The target is a 4a-hydroxytetrahydrobiopterin dehydratase from Harpellales, possibly one domain of it: MLRNFTTCKKLIMSRNISEFDYKTEIAALVKNGWSVSEGQKELKTEFKFKDHPEAIRFVVEVGTIAEKMGHYPEWSNIYNTVWVKFKSDQPGGVGSSDIKLAQKMQSIAQFKN

The starting design is a 70-residue minibinder: SPMSPREQRRLERAMRRAYRRFLRVRAAPGASPAARQRAFNAFVRAALRLSRHVSLDTLERFVREVRPPQ

Structure prediction before any mutation:
Amino acid sequence: MLRNFTTCKKLIMSRNISEFDYKTEIAALVKNGWSVSEGQKELKTEFKFKDHPEAIRFVVEVGTIAEKMGHYPEWSNIYNTVWVKFKSDQPGGVGSSDIKLAQKMQSIAQFKN
Amino acid sequence: SPMSPREQRRLERAMRRAYRRFLRVRAAPGASPAARQRAFNAFVRAALRLSRHVSLDTLERFVREVRPPQ
């Protein structure tokens, strides 16, 4: 094994972001109406817009970010509503990419109101 | 650089086809969750390709012109 190679990479990549900010950021999302399941295996919410055009505008804006991240949510659109769900089979639940995209979706939706 | 009218029409047709398919799959009682997700994401990707070349107002108009299935 390369000396500390695995430990260093894991600690730098995930430790400062996933352990501390994870709990804080999930709590902020919950305050904004997101539901979180036991073990943080699932985060979900619905965004309701004035009308269908505004919902589609939101979808395109989020889609641009999802393409850049290489990470798409489980989501869809019905009339003025966009529902979203992040699920993870991992022992720690949803990952940093899920949280980051959820935060961006929430921020975009809030600016439209 | 501006996209040719022919290429724009091609992207518009592709986006409208993807949106019609999404609406049809969403309305189908037997469609799997995976099929529904694939159809929506295909629409999103087609819309993104077009959105690089037209305004969001124009894109919304194209989507609005596609009738939902009965």
């Amino acid at each position: 094994m390369l000396r500390n190679f695995t430990t260093c990479k894991k600690l730098i990549m995930s430790r400062n972001i996933s352990e501390f900010d994870y709990k804080t950021e999930i709590a902020a999302l919950v305050k904004n109406g997101w539901s979180v399941s036991e073990g943080q295996k699932e985060l979900k919410t619905e965004f309701k817009f004035k009308d269908h055009p505004e919902a589609i505008r939101f979808v395109v804006e989020v889609g641009t970010i999802a393409e850049k991240m290489g990470h798409y949510p489980e989501w869809s659109n019905i009339y003025n509503t966009v529902w979203v769900k992040f699920k993870s089979d991992q022992p720690g639940g949803v990952g940093s990419s899920d949280i980051k995209l959820a935060q961006k979706m929430q921020s975009i939706a809030q600016f439209k109101n | 650089s501006p996209m040719s009218p022919r290429e724009q029409r091609r992207l518009e047709r592709a986006m409208r086809r993807a949106y019609r398919r999404f609406l049809r799959v969403r309305a189908a009682p037997g469609a799997s969750p995976a099929a529904r997700q694939r159809a929506f994401n295909a629409f999103v990707r087609a819309a993104l390709r077009l959105s690089r070349h037209v305004s969001l107002d124009t894109l919304e108009r194209f989507v609005r012109e596609v009738r939902p299935p009965q």

Every structure and binding change described here is a computational prediction, not an observation.

The binder's second helix lays F40, F43, V44 and L48 across a helix and a strand of the target. From the first helix, Y19 hydrogen-bonds to target H52, and R26 to the backbone of target N77. The third helix runs past target P53, I56, R57 and V60. Residues not marked as the target's belong to the binder.

## Round 1

Problem: If Q37->R + L48->R + E60->R went into the binder, would the complex be more or less stable?

Solution: Far less stable, by prediction. R37 forms a salt bridge with target E74 but loses the hydrogen bond to the backbone of target W75. R48 puts a charge beside hydrophobic target V60, and R60 pairs with target E54 but nears target K50, a like charge. D57 also loses its bridge to target R57. These costs probably outweigh the new pairings.

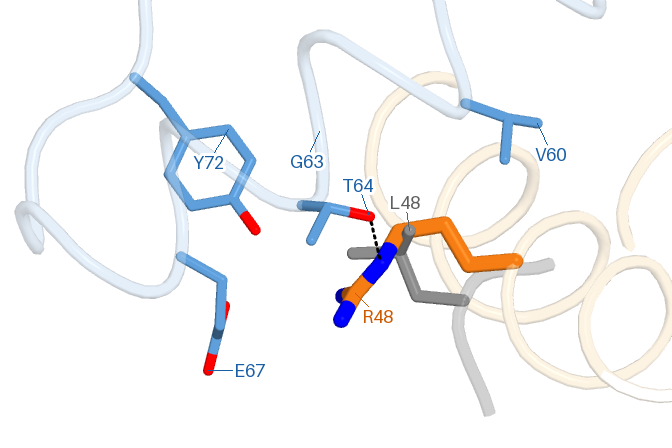
L48->R near target V60, T64 and E67, with the old side chain gray, the new one orange and target residues blue. Dashes in these pictures mark polar contacts in a single prediction; the description keeps to bonds found in a majority of the models.

## Round 2

Problem: Judge the Q37->E + F43->K variant: does binding drop?

Solution: Yes, predicted binding drops steeply, and the binder finds no reliable placement. Plausibly, E37 repels target E74, which Q37 touches, while lysine suits target I56 less than phenylalanine does.

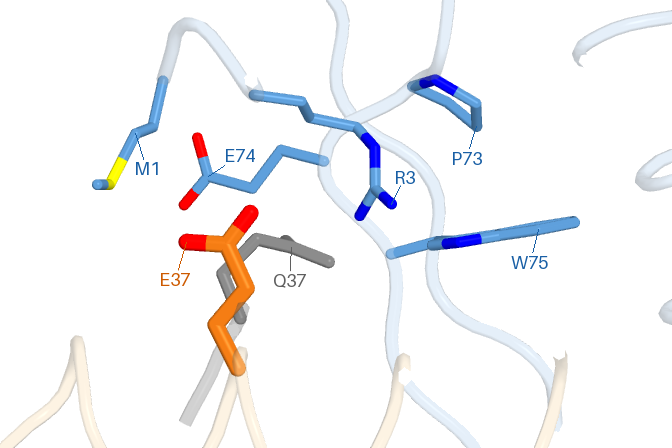
Q37->E beside target P73, E74 and W75.

## Round 3

Problem: What is the binding consequence of R45->L + L56->W + D57->I?

Solution: None, or nearly so, is predicted. L45 rests against target E67, which R45 only grazes. W56 keeps target R57 and trades target V60 for P53, while I57 gives up the salt bridge to target R57. Gains and losses may cancel, and the starting design stays.

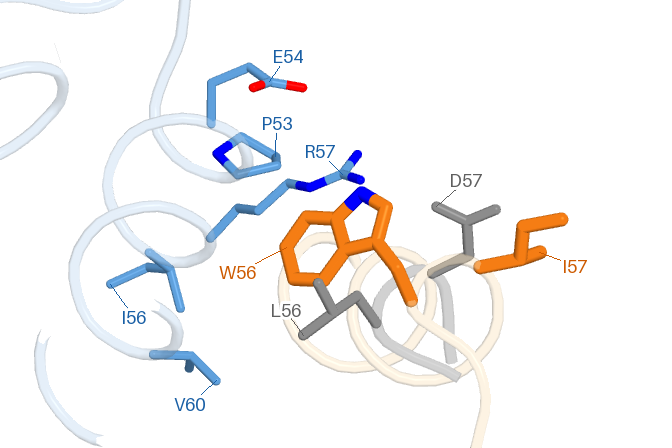
L56->W + D57->I near target P53, R57 and V60.

## Round 4

Problem: Would F40->T + R45->F + L48->V count as affinity-maturing?

Solution: No, it badly erodes predicted affinity and leaves the binder's position uncertain. F40 normally covers target V59, W75, S76 and N77, and L48 covers target V60, G63, T64 and E67. Threonine and valine probably reach too little of these surfaces, and both are relatively poor helix formers.

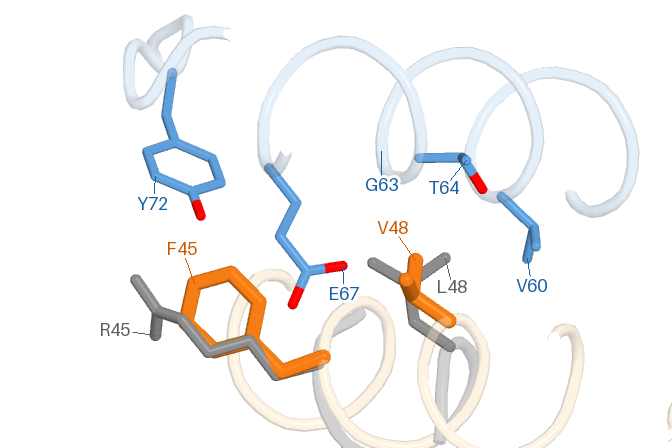
L48->V + R45->F near target V60, T64, E67 and Y72.

## Round 5

Problem: Is it true that F40->Y + F43->I + V63->L would leave binding unaffected?

Solution: No, computed binding falls sharply, with no dependable complex to inspect. The replacements look conservative, but tyrosine adds a hydroxyl near target V59 and W75, and the other two reshape side chains that meet target I56. Shape may matter here as much as hydrophobicity.

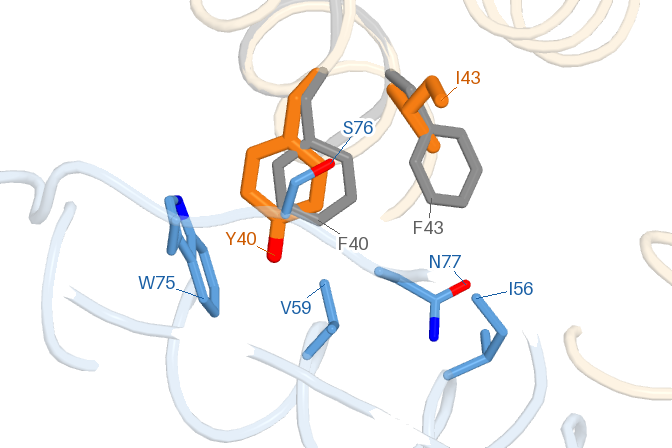
F40->Y + F43->I overlaid on the earlier pose, near target I56, V59 and W75.

## Round 6

Problem: How would Y19->N + Q37->G + F40->I change engagement with the target?

Solution: It greatly weakens modelled engagement, and no trustworthy arrangement emerges. The side chains that hydrogen-bond to target H52 and the backbone of target W75 are replaced, along with the ring at 40. Glycine may also loosen the second helix.

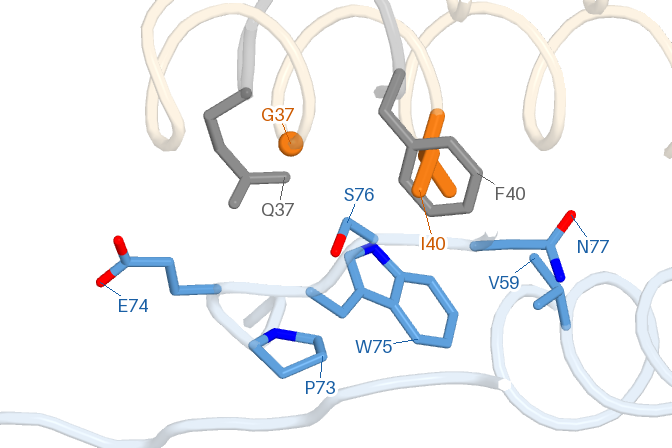
F40->I + Q37->G near target V59, E74 and W75.

## Round 7

Problem: With R26->N + F40->I + E60->D, would the complex be more or less stable?

Solution: Less stable, the prediction says. N26 keeps the hydrogen bond to target N77 but leaves target I78. I40 still meets target V59, W75 and S76 but misses target N77, and D60 hardly reaches target P53. Three smaller side chains appear to thin the interface.

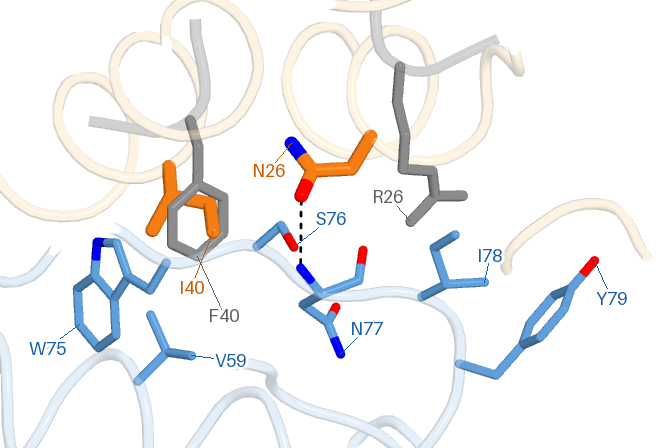
F40->I + R26->N near target V59, W75, N77 and I78.

## Round 8

Problem: Judge F43->Y + Q70->Y: does binding drop?

Solution: No, predicted binding climbs, and this becomes the best design so far. Y43 leans on target I56, as F43 does. In the binder's tail, where Q70 has no lasting partner, Y70 lies against target Y79, and elsewhere L59 gains target V60. The new aromatic contact is a tempting explanation, but neither replacement is tested alone.

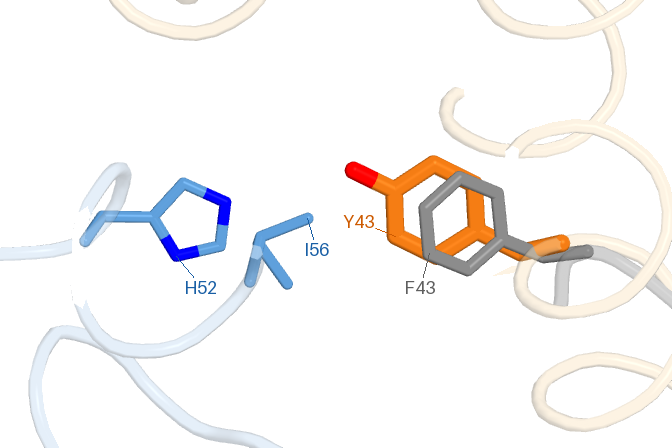
F43->Y beside target H52 and I56.

## Round 9

Problem: Which word describes the binding consequence of Y43->F + E60->L + V63->F?

Solution: Improvement, as computed. E60 has a salt bridge to target R57 but lies near the acidic target D51 and E54. L60 sheds both attraction and repulsion, settling against target I56 and R57. Position 63 keeps target I56 and trades target P53 for H52, while the restored F43 still touches target I56. Fuller hydrophobic cover and less charge conflict probably help. The best design so far now carries L60, F63 and Y70.

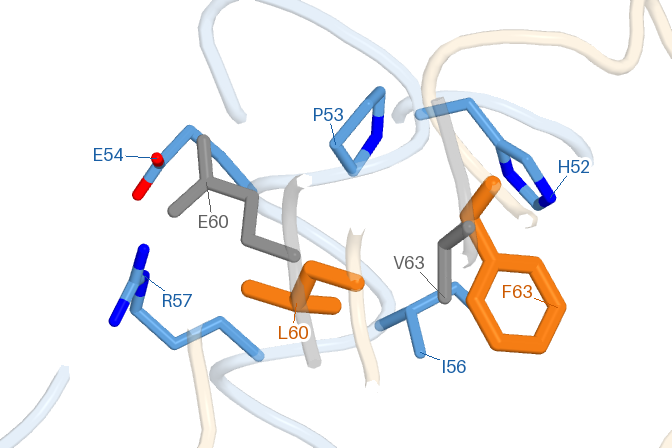
E60->L + V63->F near target H52, E54, I56 and R57.

## Round 10

Problem: Would L59->N + L60->R + Y70->Q mature affinity?

Solution: No, expected affinity erodes severely, and the binder cannot be placed with confidence. Arginine would bring positive charge to where L60 meets target I56 and R57. Asparagine makes a position bordering target V60 polar, and glutamine removes a ring from target Y79. Any of these may contribute.

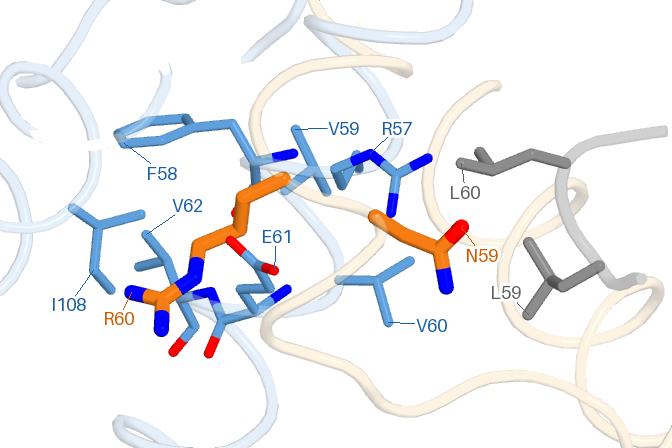
L60->R + L59->N overlaid on the earlier pose, near target R57, V60 and E61.

## Round 11

Problem: Is it true that R26->L + V44->M + P68->F would leave binding unaffected?

Solution: No, predicted binding drops a long way. L26 keeps target I78 but exchanges the hydrogen bond to target N77 for a backbone one to target Y79. M44 adds target V59, and F68 keeps proline's partners. Elsewhere, Q37, L48 and L56 each lose a contact while other residues gain some, so the contacts do not readily explain so large a fall.

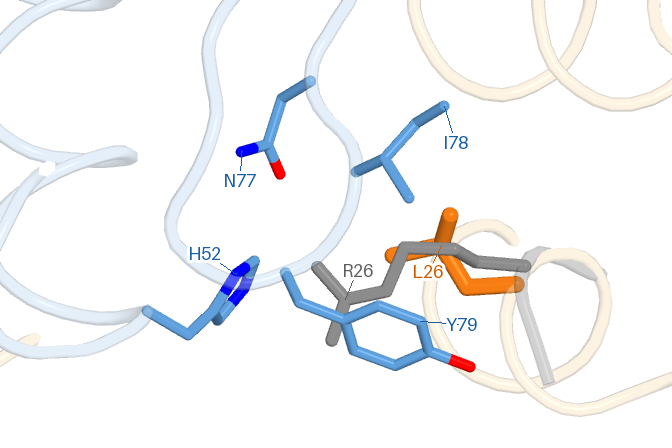
R26->L near target N77, I78 and Y79, with the old binder overlaid on the new pose.

## Round 12

Problem: How would L56->W + P68->Y + Y70->L change engagement?

Solution: Modelled engagement is about unchanged, and nothing is carried forward. W56 touches target R57, V60 and E61 just as leucine does, suggesting, with round 3, that there is room for either. Y68 adds a hydrogen bond to the backbone of target Y79, perhaps offsetting L70's loss of that residue.

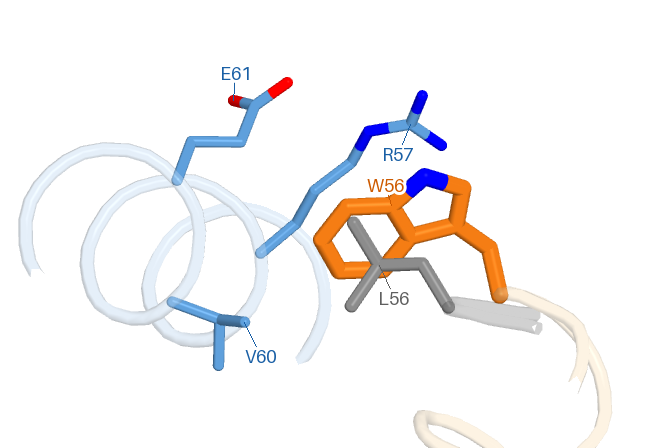
L56->W beside target R57, V60 and E61.

## Round 13

Problem: Sum up the binding consequence of R26->D + L60->D + F63->M.

Solution: Decline, and the predicted fall is large. D26 loses target N77 and I78, D60 leaves target I56, and M63 keeps target I56 but swaps target H52 for P53. Short, charged aspartate seems to supply neither arginine's reach nor leucine's hydrophobic surface.

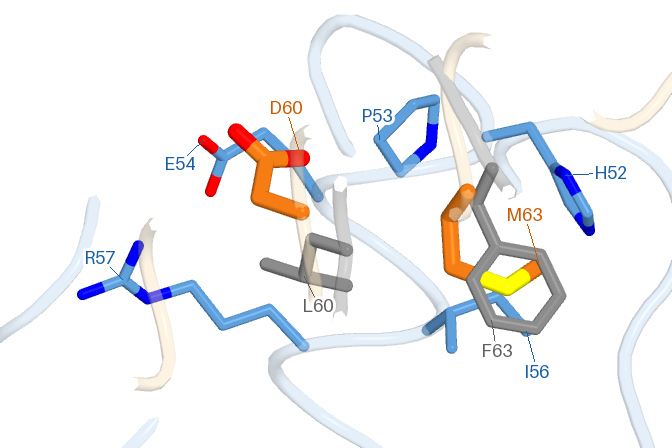
L60->D + F63->M near target H52, P53, I56 and R57.

## Round 14

Problem: Judge P68->R + Y70->Q: does binding drop?

Solution: No, predicted binding holds roughly steady, and the best design so far stays. Neither new residue keeps a lasting contact, so both release target Y79, and position 68 also releases target H52. These tail contacts appear dispensable here, which cautions against crediting Y70 alone for round 8.

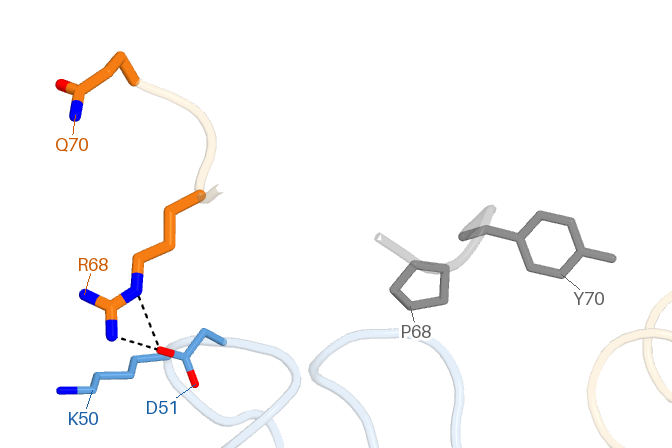
P68->R + Y70->Q with target K50 and D51, the old binder overlaid on the new pose.

## Round 15

Problem: If P68->V + Y70->F went in, would the complex be more or less stable?

Solution: About equally stable, by prediction, so neither is kept. V68 retains target H52 and Y79, and F70 retains target Y79. The tyrosine's hydroxyl seems to add little.

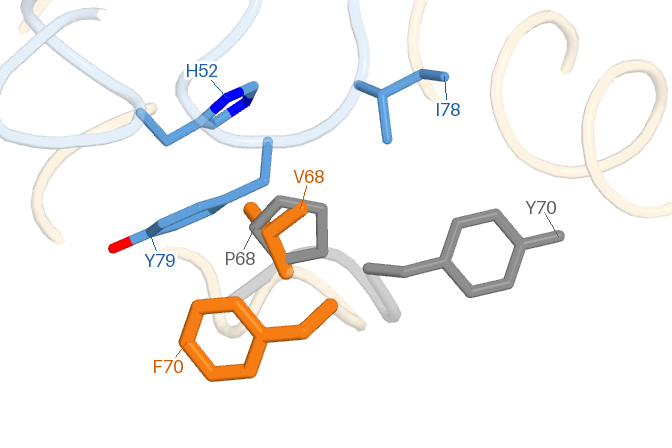
P68->V + Y70->F near target H52, I78 and Y79.

## Round 16

Problem: Would R26->N + F43->V + L59->W be an affinity-maturing change?

Solution: No, it strongly erodes computed affinity. N26 loses target N77 and I78, and V43 no longer reaches target I56. W59 lies against target I56 and V60, where leucine only brushes the latter, but that apparently cannot compensate.

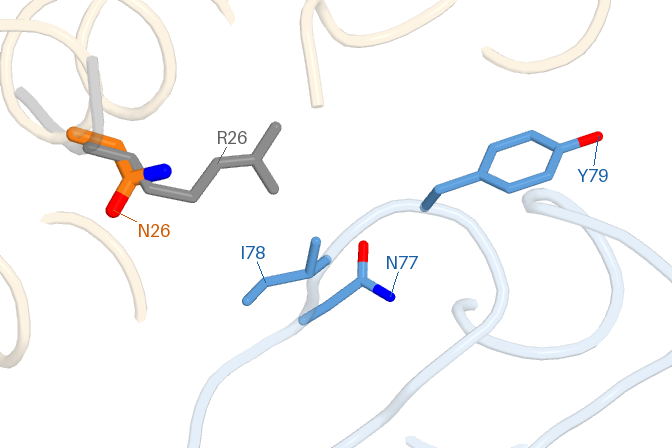
R26->N near target N77, I78 and Y79.

## What this target wants

The best design overall comes from round 9. It carries E60->L + V63->F + Q70->Y and is predicted, with a confidently modelled interface, to bind far better than the start: SPMSPREQRRLERAMRRAYRRFLRVRAAPGASPAARQRAFNAFVRAALRLSRHVSLDTLLRFFREVRPPY

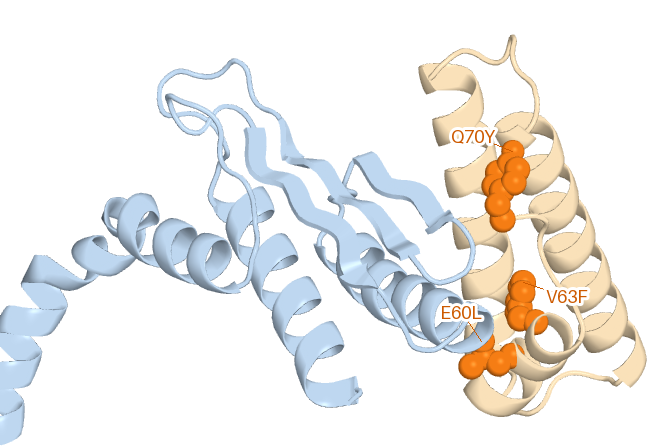
The final complex, with the target pale blue, the binder pale orange and side chains that differ from the start as orange spheres.

Because replacements always come in groups, each position's preference is an inference. The predictions favor hydrophobic cover around target I56, from aromatic rings at 43 and 63 and leucine at 60. They also favor F40 over target V59 and W75, V44 beside target W75, and L48 along target V60 to E67. Polar contacts flank this core: Y19 to target H52, R26 and Q37 to the backbone of target N77 and W75, and R52 to target E67.

Position 56 accepts leucine or tryptophan, and tail positions 68 and 70 tolerate varied side chains. The predictions argue against shrinking 26, 40 or 43, and against placing charge at 37, 43, 48 or 60, even where it offers a new salt bridge.